# Reviewing a nanobody interface with an immunity protein 45 domain

The target is an immunity protein 45 domain-containing protein from Bacteroidota.

Target sequence: MEQRSRLLDYKQDISRGCVFRCKAKYPYEEVVDFMVAESFDNGELRYVLYVISGYKAGSLLVRLPKDALSTNFGLNWKWVVENWNDWIYLDCGVEDVWVVEKSVPTLD

Starting nanobody, numbered sequentially along the chain: QVQLVESGGALVQPGGSLRLSCAASGFTYPPAIERWYRQAPGKEREWVAGMTVALGTTSYEDSVKGRFTISRDDARNTVYLQMNSLKPEDTAVYYCNVIAGGSYWGQGTQVTVSS

In silico complex, binder last:
């Protein structure tokens, strides 16, 4: 069964490889997906989101600040919820975002 | 060093047009979100327009829809706000905000719409 939760209900660190699934805005597809990926800045871990669906697939959406890091692994869920519209994506309210997990739960 | 410099603010008559520019320099990371805000005397700063850069999508506050257009020139790393059919209530200091690895603000440019 596909592992999918509303972002507001996820309530745990968001691992690399997880996907934020959002309503897209015209003229693009009905849905747009952003994948959580690692990036390194001068040897320090940062997280980025890549667009992985639609015409813009492969594009860097955003490079997230250090404040977004969990103290364990991945993104801090509370930071993502509180900063979604300001830092990540304007066109989908945080209440309409889903987290889609891949088949490797041990990475959470 | 990261800098955002707004320009293009002026005194203009009602019904007129202006184009504001926000020139960005010193950024290491690509922009993610670009916005215009404005603040009238004695009022709180309000959001006017925004762009999700990777997707090319734009959004506008209701009172400016159809009159204002946000755009960007990738080659010059500059954000624009085209303002048409200006009204006295558009009088404000206009600020740009850019998310690009951090959140950055310009110092503002004054727009005055008066006969």
């Amino acid at each position: 069964m596909e592992q999918r939760s509303r972002l507001l209900d996820y309530k745990q660190d968001i691992s690399r490889g997880c996907v934020f699934r959002c309503k897209a805005k015209y003229p693009y597809e009905e849905v747009v997906d952003f994948m959580v990926a690692e990036s390194f800045d001068n040897g320090e871990l940062r997280y980025v989101l890549y667009v992985i669906s639609g015409y813009k697939a492969g594009s860097l959406l955003v490079r997230l600040p250090k404040d977004a890091l969990s103290t364990n692994f991945g993104l801090n869920w509370k930071w993502v919820v509180e900063n979604w519209n300001d830092w990540i994506y304007l066109d989908c309210g945080v209440e309409d975002v889903w987290v889609v997990e891949k088949s490797v739960p041990t990475l959470d | 060093q990261v800098q955002l410099v707004e320009s293009g603010g002026a005194l203009v008559q009602p019904g007129g047009s202006l184009r504001l520019s926000c020139a960005a320099s010193g950024f290491t990371y690509p922009p993610a979100i670009e916005r215009w805000y404005r603040q009238a005397p004695g009022k709180e700063r309000e959001w006017v327009a925004g762009m999700t850069v990777a997707l090319g999508t734009t959004s506008y506050e209701d009172s400016v829809k159809g009159r204002f257009t946000i755009s960007r020139d990738d080659a010059r790393n500059t954000v624009y706000l085209q303002m048409n059919s200006l009204k006295p209530e558009d009088t404000a200091v206009y600020y740009c905000n850019v998310i690009a690895g951090g959140s950055y603000w310009g110092q503002g440019t004054q727009v005055t719409v008066s006969s």

All structures and binding effects here are model predictions, not experimental measurements.

## The CDR2 loop

The first variant, L55D + G102L, comes out far behind the starting design in the prediction. The binder's Leu55, in CDR2, originally rests against target Phe34, Val51, Lys56 and Tyr89, while Gly102 in CDR3 only grazes target Trp87. The variant has no reliably modelled binding position. A charged aspartate probably suits Leu55's largely hydrophobic surroundings poorly, although the paired edits cannot be separated here. The starting design remains the parent sequence.

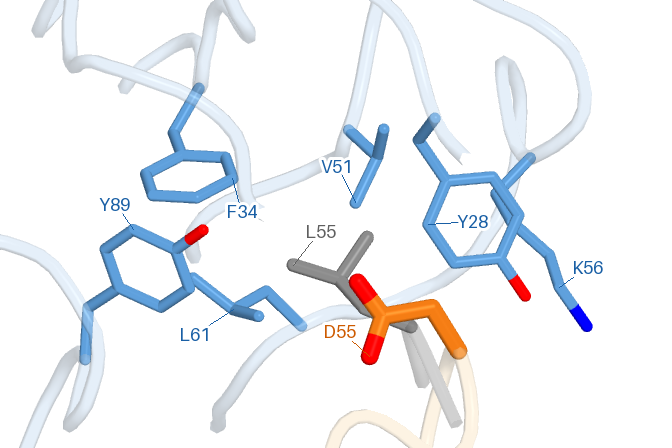
L55D, laid onto the earlier design's pose, is shown with target Phe34, Val51, Lys56 and Tyr89, with the old side chain gray, the new one orange and target residues blue. Each close-up shows one of several predicted models, with close polar atoms joined by dashes; the text counts only contacts that most of the models share.

T52N comes out level with the parent sequence in the prediction. The binder's Thr52 touches target Tyr89. Asparagine keeps that contact, reaches target Leu90, and hydrogen-bonds to the Leu90 backbone and to Asp91. Elsewhere, binder Leu55 gains target Leu61, but binder Arg35 loses its hydrogen bond to the target's Asn85 backbone. The gains and the loss may cancel, and the edit is not kept.

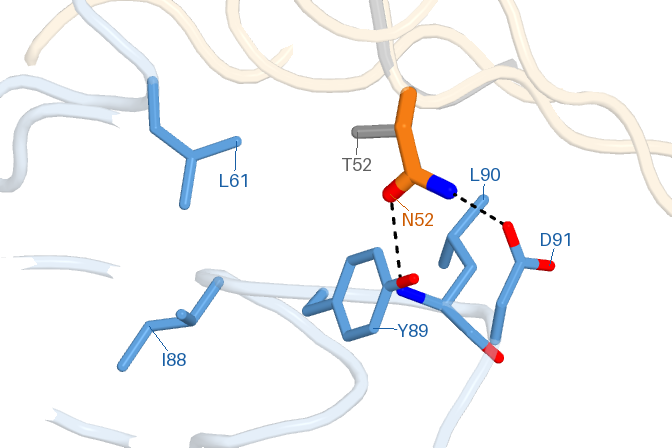
T52N is shown with target Tyr89, Leu90 and Asp91.

## CDR1 and the target's Arg46 and Arg63

With Y29D, the design comes out ahead in the prediction. The binder's Tyr29 lies against target Asp41 and Arg63 and hydrogen-bonds to Asp41. Aspartate trades those contacts for salt bridges with target Arg46 and Arg63, suggesting that a negative charge complements these arginines better than an aromatic ring does. This variant becomes the parent sequence.

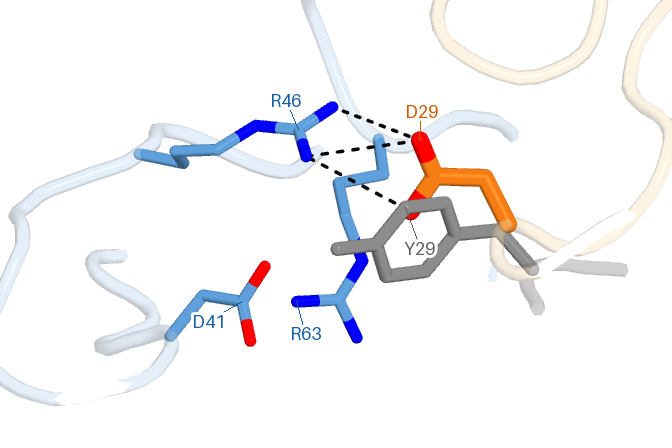
Y29D is shown with target Asp41, Arg46 and Arg63.

D29G + G101A falls far behind in the prediction. Glycine at binder position 29 gives up the salt bridges and has no consistent contact with the target. In CDR3, Gly101 only brushes target Arg46, Arg63, Pro65 and Trp87, whereas alanine settles against Arg63. The lost charge pairing is a plausible cause, but alanine also restricts the backbone more than glycine does and may contribute. Neither edit is kept.

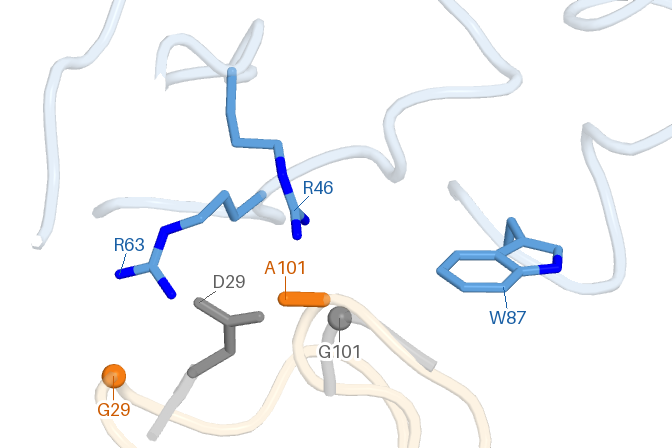
D29G + G101A is shown with target Arg46, Arg63 and Trp87.

## The target's Asn85 to Asp91 stretch and its surroundings

The prediction puts R35L + I99F far behind the parent sequence. The binder's Arg35, in CDR1, hydrogen-bonds to the backbone of target Asn85 and Asp86, in a short helix, and Ile99 in CDR3 leans on the adjacent target Trp87. The variant cannot be placed on the target with confidence. A leucine side chain cannot donate arginine's hydrogen bonds, and phenylalanine may crowd the tryptophan. Either could be responsible, and both edits are dropped.

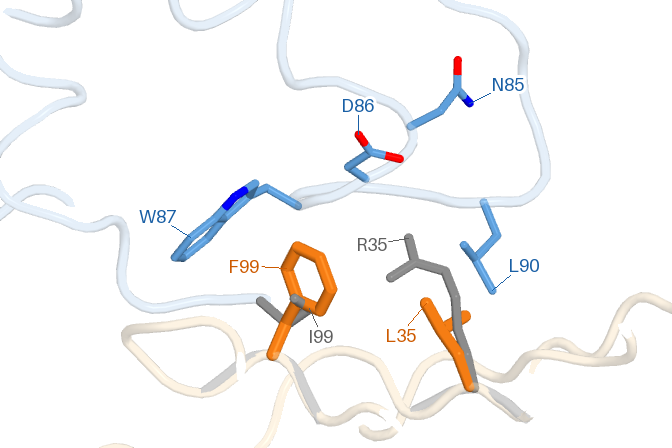
R35L + I99F, laid onto the earlier design's pose, is shown with target Asn85, Asp86 and Trp87.

G50V + T58D, both in CDR2, also comes out far behind in the prediction. Valine turns binder Gly50's faint contact with target Leu90 into a firmer one, while Asp58 lacks the backbone hydrogen bond that binder Thr58 makes to target Lys25. Other contacts appear, from binder Trp47 to target Leu90, Ser59 to target Asp91, and the Gly101 backbone to target Arg46. These shifts do not readily explain so large a setback, and the parent sequence stands.

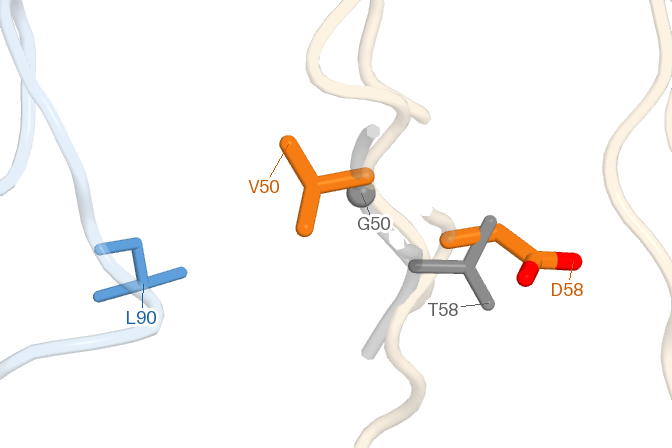
G50V + T58D is shown with target Leu90.

I33F + G56D comes out ahead in the prediction. In CDR1, the binder's Ile33 contacts target Trp87, Ile88 and Leu90. Phenylalanine keeps Trp87 and Ile88 and exchanges Leu90 for Leu61 and Val62, bridging the target's helix and strand. Asp56, replacing a CDR2 glycine with no stable contact, just skims target Lys56.

Around these edits, binder Arg35 and framework Trp47 take up target Leu90, and binder Ser59 hydrogen-bonds to target Asp91. The binder loses Asp29's salt bridge to Arg46, Leu55's contact with Lys56 and Thr57's hydrogen bond to Asp91. Better filling of a hydrophobic patch by the ring is an attractive explanation, but neither edit is tested alone. Both enter the parent sequence.

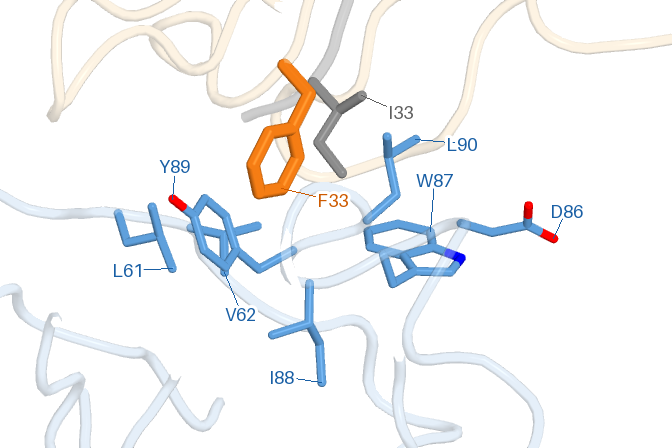
I33F is shown with target Leu61, Val62, Trp87, Ile88 and Leu90.

T57I + S103F lands behind in the prediction. The binder's Thr57 is only lightly in touch with target Asp91, and isoleucine lies against target Lys25 instead. In CDR3, phenylalanine retains Ser103's contact with target Trp87 and adds Asp86. Each edit puts a nonpolar group beside a charged target residue, which may cost more than the added packing returns. The pair is set aside.

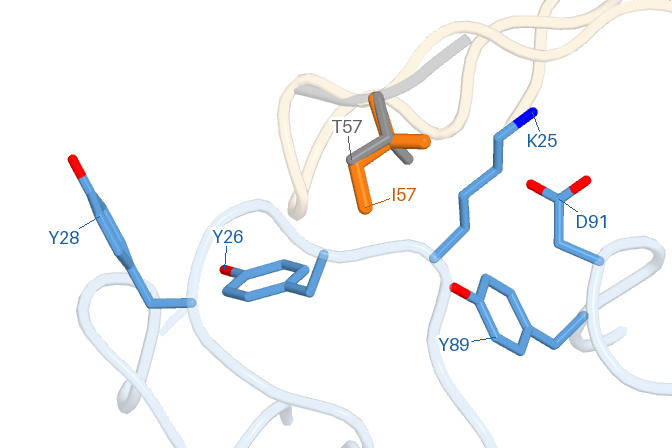
T57I is shown with target Lys25, Tyr89 and Asp91.

## CDR2 and CDR3 around the target's Tyr89 and Trp87

For L55W + G102I, the predicted result is far behind the parent sequence. Binder Leu55 now sits among target Val32, Phe34, Val51 and Tyr89, and binder Gly102 still grazes target Trp87. No dependable complex emerges for the variant. Tryptophan is hydrophobic but may be too large for this pocket, and a branched residue at 102 could also disturb CDR3. Neither edit is carried forward.

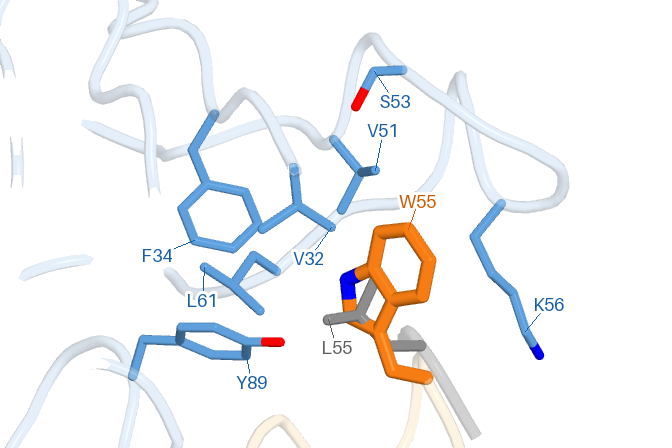
L55W is shown with target Val32, Phe34, Val51 and Tyr89.

T52N + S103K moves ahead in the prediction. This time the binder's Asn52 only brushes target Leu61 and Tyr89, without its earlier hydrogen bonds. Lys103 preserves serine's contact with target Trp87 and adds a salt bridge to target Asp86, which binder Arg35 now lies against too. Lysine suits this spot chemically, offering a hydrocarbon stem to the ring and a positive tip to the acid. Since T52N alone was level, S103K is the likelier contributor, though that comparison used an earlier parent sequence. Both edits are kept.

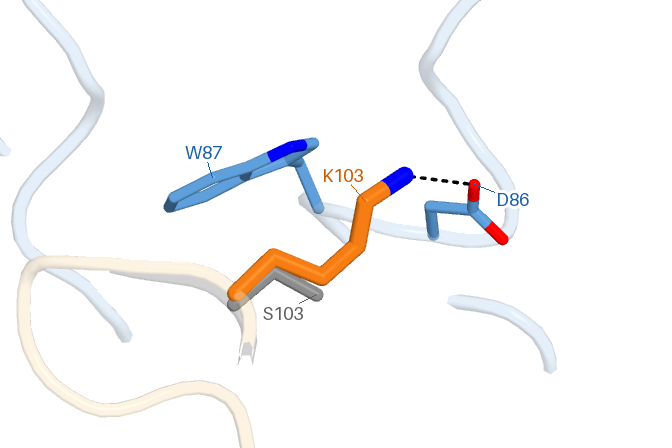
S103K is shown with target Asp86 and Trp87.

L55G comes out far behind in the prediction. It removes the binder side chain that meets target Phe34, Val51 and Tyr89, and the model no longer settles on a trustworthy binding position. As a lone edit, it shows that the predicted complex depends on Leu55. The leucine probably acts as a hydrophobic anchor, and glycine may loosen the loop as well. Leucine stays.

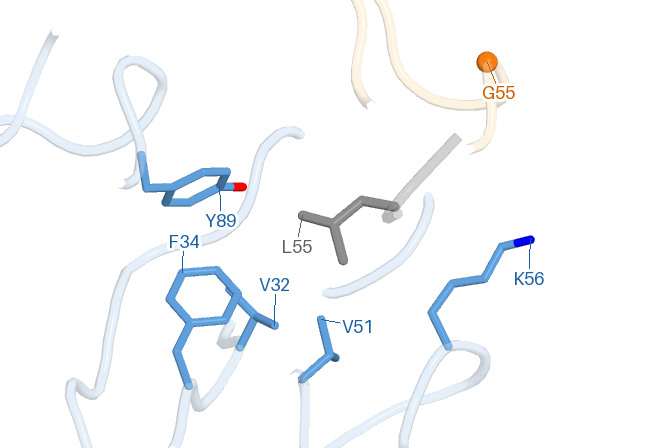
L55G, laid onto the earlier design's pose, is shown with target Phe34, Val51 and Tyr89.

In the prediction, S59D + G102W trails far behind. The binder's Ser59 hydrogen-bonds to target Asp91. Aspartate forms a salt bridge with target Lys25 instead, but brings its negative charge close to Asp91. Trp102, despite its size, touches target Trp87 as faintly as glycine does. Binder Gly101 loses its backbone hydrogen bond to target Arg46, while binder Asp29 pairs with Arg46 again but also approaches the like-charged target Asp41. Repulsion between acids and a shifted CDR3 could both contribute, and the edits are discarded.

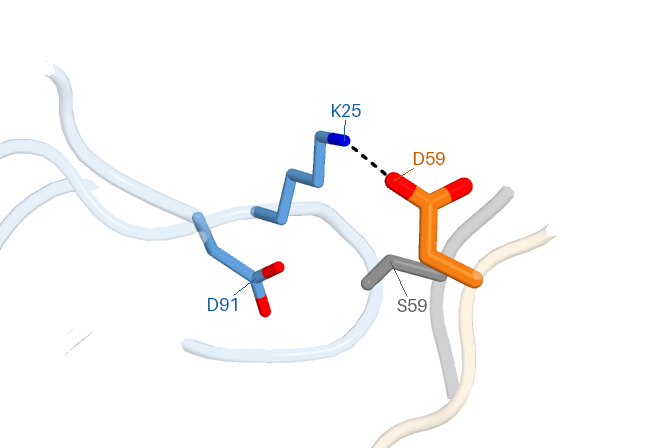
S59D is shown with target Lys25 and Asp91.

G102R comes out even with the parent sequence in the prediction. Like glycine, the binder's arginine makes only glancing contact with target Trp87. Position 102 therefore need not be glycine, which hints that the partner edits drove the earlier setbacks, although hydrophobic residues here might behave differently. Gly102 is retained.

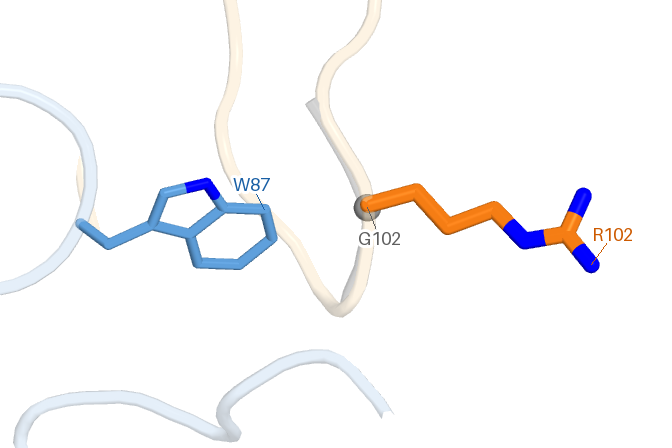
G102R is shown with target Trp87.

E34M + K103Q is likewise level in the prediction. Neither glutamate nor methionine at binder position 34, in CDR1, holds a lasting target contact. Gln103 loses lysine's salt bridge and only skirts target Asp86 and Trp87. Unless Met34 compensates in a way the contacts do not reveal, the salt bridge is dispensable, so it is an uncertain explanation for the earlier gain. The parent sequence is unchanged.

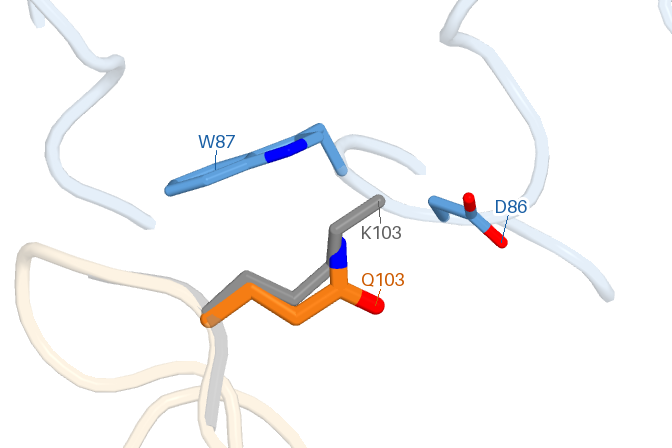
K103Q is shown with target Asp86 and Trp87.

## CDR2 against the target's strands and loops

L55F + S59T ends up far behind in the prediction. The binder's Phe55 keeps leucine's contacts with target Phe34, Val51 and Tyr89 and extends to Tyr26, Val32, Lys56 and Leu61. Binder Thr57 also reaches target Tyr26, but Thr59 loses serine's hydrogen bond and hardly meets target Asp91. The broader contact may reflect crowding that displaces CDR2, or the missing hydrogen bond may be the main cost. Neither edit is adopted.

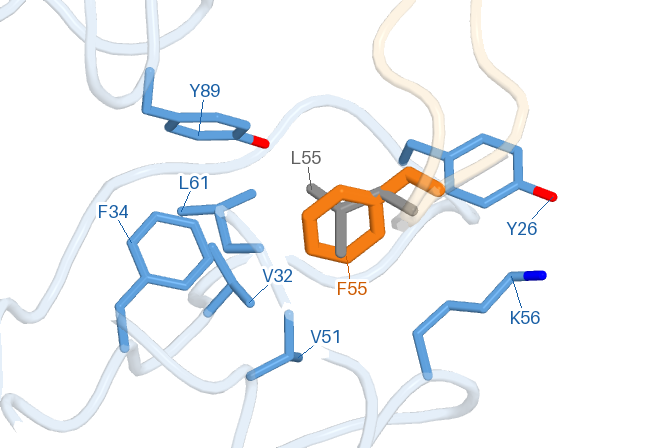
L55F is shown with target Tyr26, Val32, Phe34, Val51, Lys56, Leu61 and Tyr89.

The prediction places A54N far behind the parent sequence. The binder's Ala54 nestles against target Leu61, whereas asparagine contacts target Leu60 and hydrogen-bonds to the backbone of Leu60 and Leu61. Those bonds apparently fail to repay the cost of placing a larger, polar group in a close, nonpolar spot next to binder Leu55. Alanine is retained.

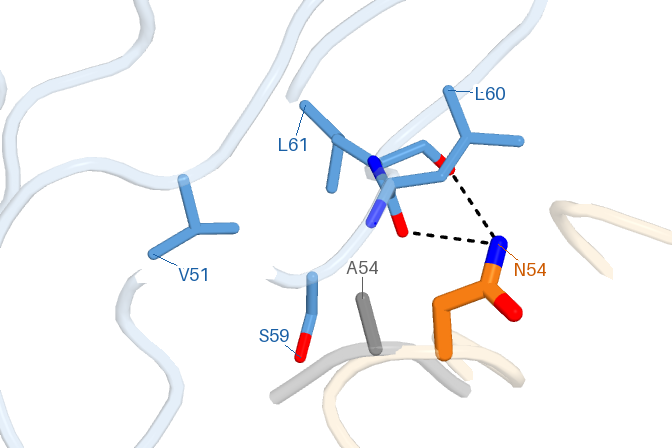
A54N is shown with target Val51, Ser59, Leu60 and Leu61.

## The interface as a whole

The best design carries Y29D + I33F + T52N + G56D + S103K. It comes out far ahead of the starting nanobody in the prediction, with a confidently modelled interface.

Final sequence: QVQLVESGGALVQPGGSLRLSCAASGFTDPPAFERWYRQAPGKEREWVAGMNVALDTTSYEDSVKGRFTISRDDARNTVYLQMNSLKPEDTAVYYCNVIAGGKYWGQGTQVTVSS

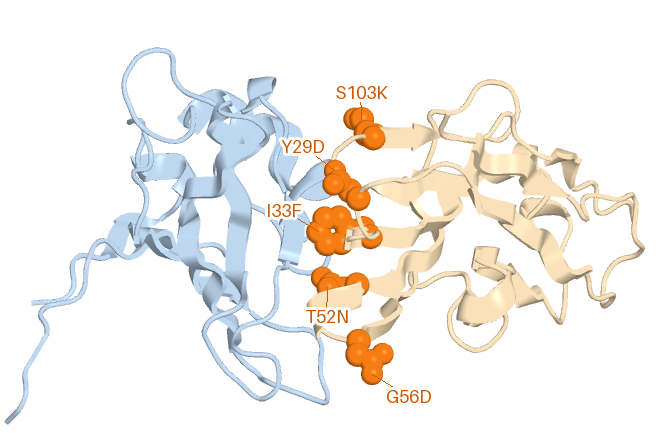
The whole final complex is shown with the target pale blue, the binder pale orange and the side chains that differ from the start as orange spheres.

The predictions favor closely fitted hydrophobic side chains at the core. Binder Leu55 against target Phe34, Val51 and Tyr89 and the small binder Ala54 against target Leu61 have the clearest support, from single edits. Binder Phe33 spans target Leu61, Val62, Trp87 and Ile88, flanked by binder Ala32 on Val62, Ile99 on Trp87 and Trp47 on Leu90.

Around that core, the favored design uses binder Arg35 to hydrogen-bond to the target's Asn85 and Asp86 backbone, Ser59 to meet target Asp91, and the Gly101 backbone to meet target Arg46. Aspartate is preferred over tyrosine at binder position 29, although its salt bridges are not among the final model's steady contacts. Lysine suits binder position 103 beside target Asp86 and Trp87, but glutamine appears acceptable.

The predictions argue against glycine at binder position 55 and asparagine at 54. With less certainty, because the edits came in pairs, they also disfavor an acidic or aromatic residue at 55, an acid at 59, and the loss of Arg35 or Asp29. Added contacts alone do not put a design ahead in these predictions, which appear to reward side chains whose size and polarity fit the site.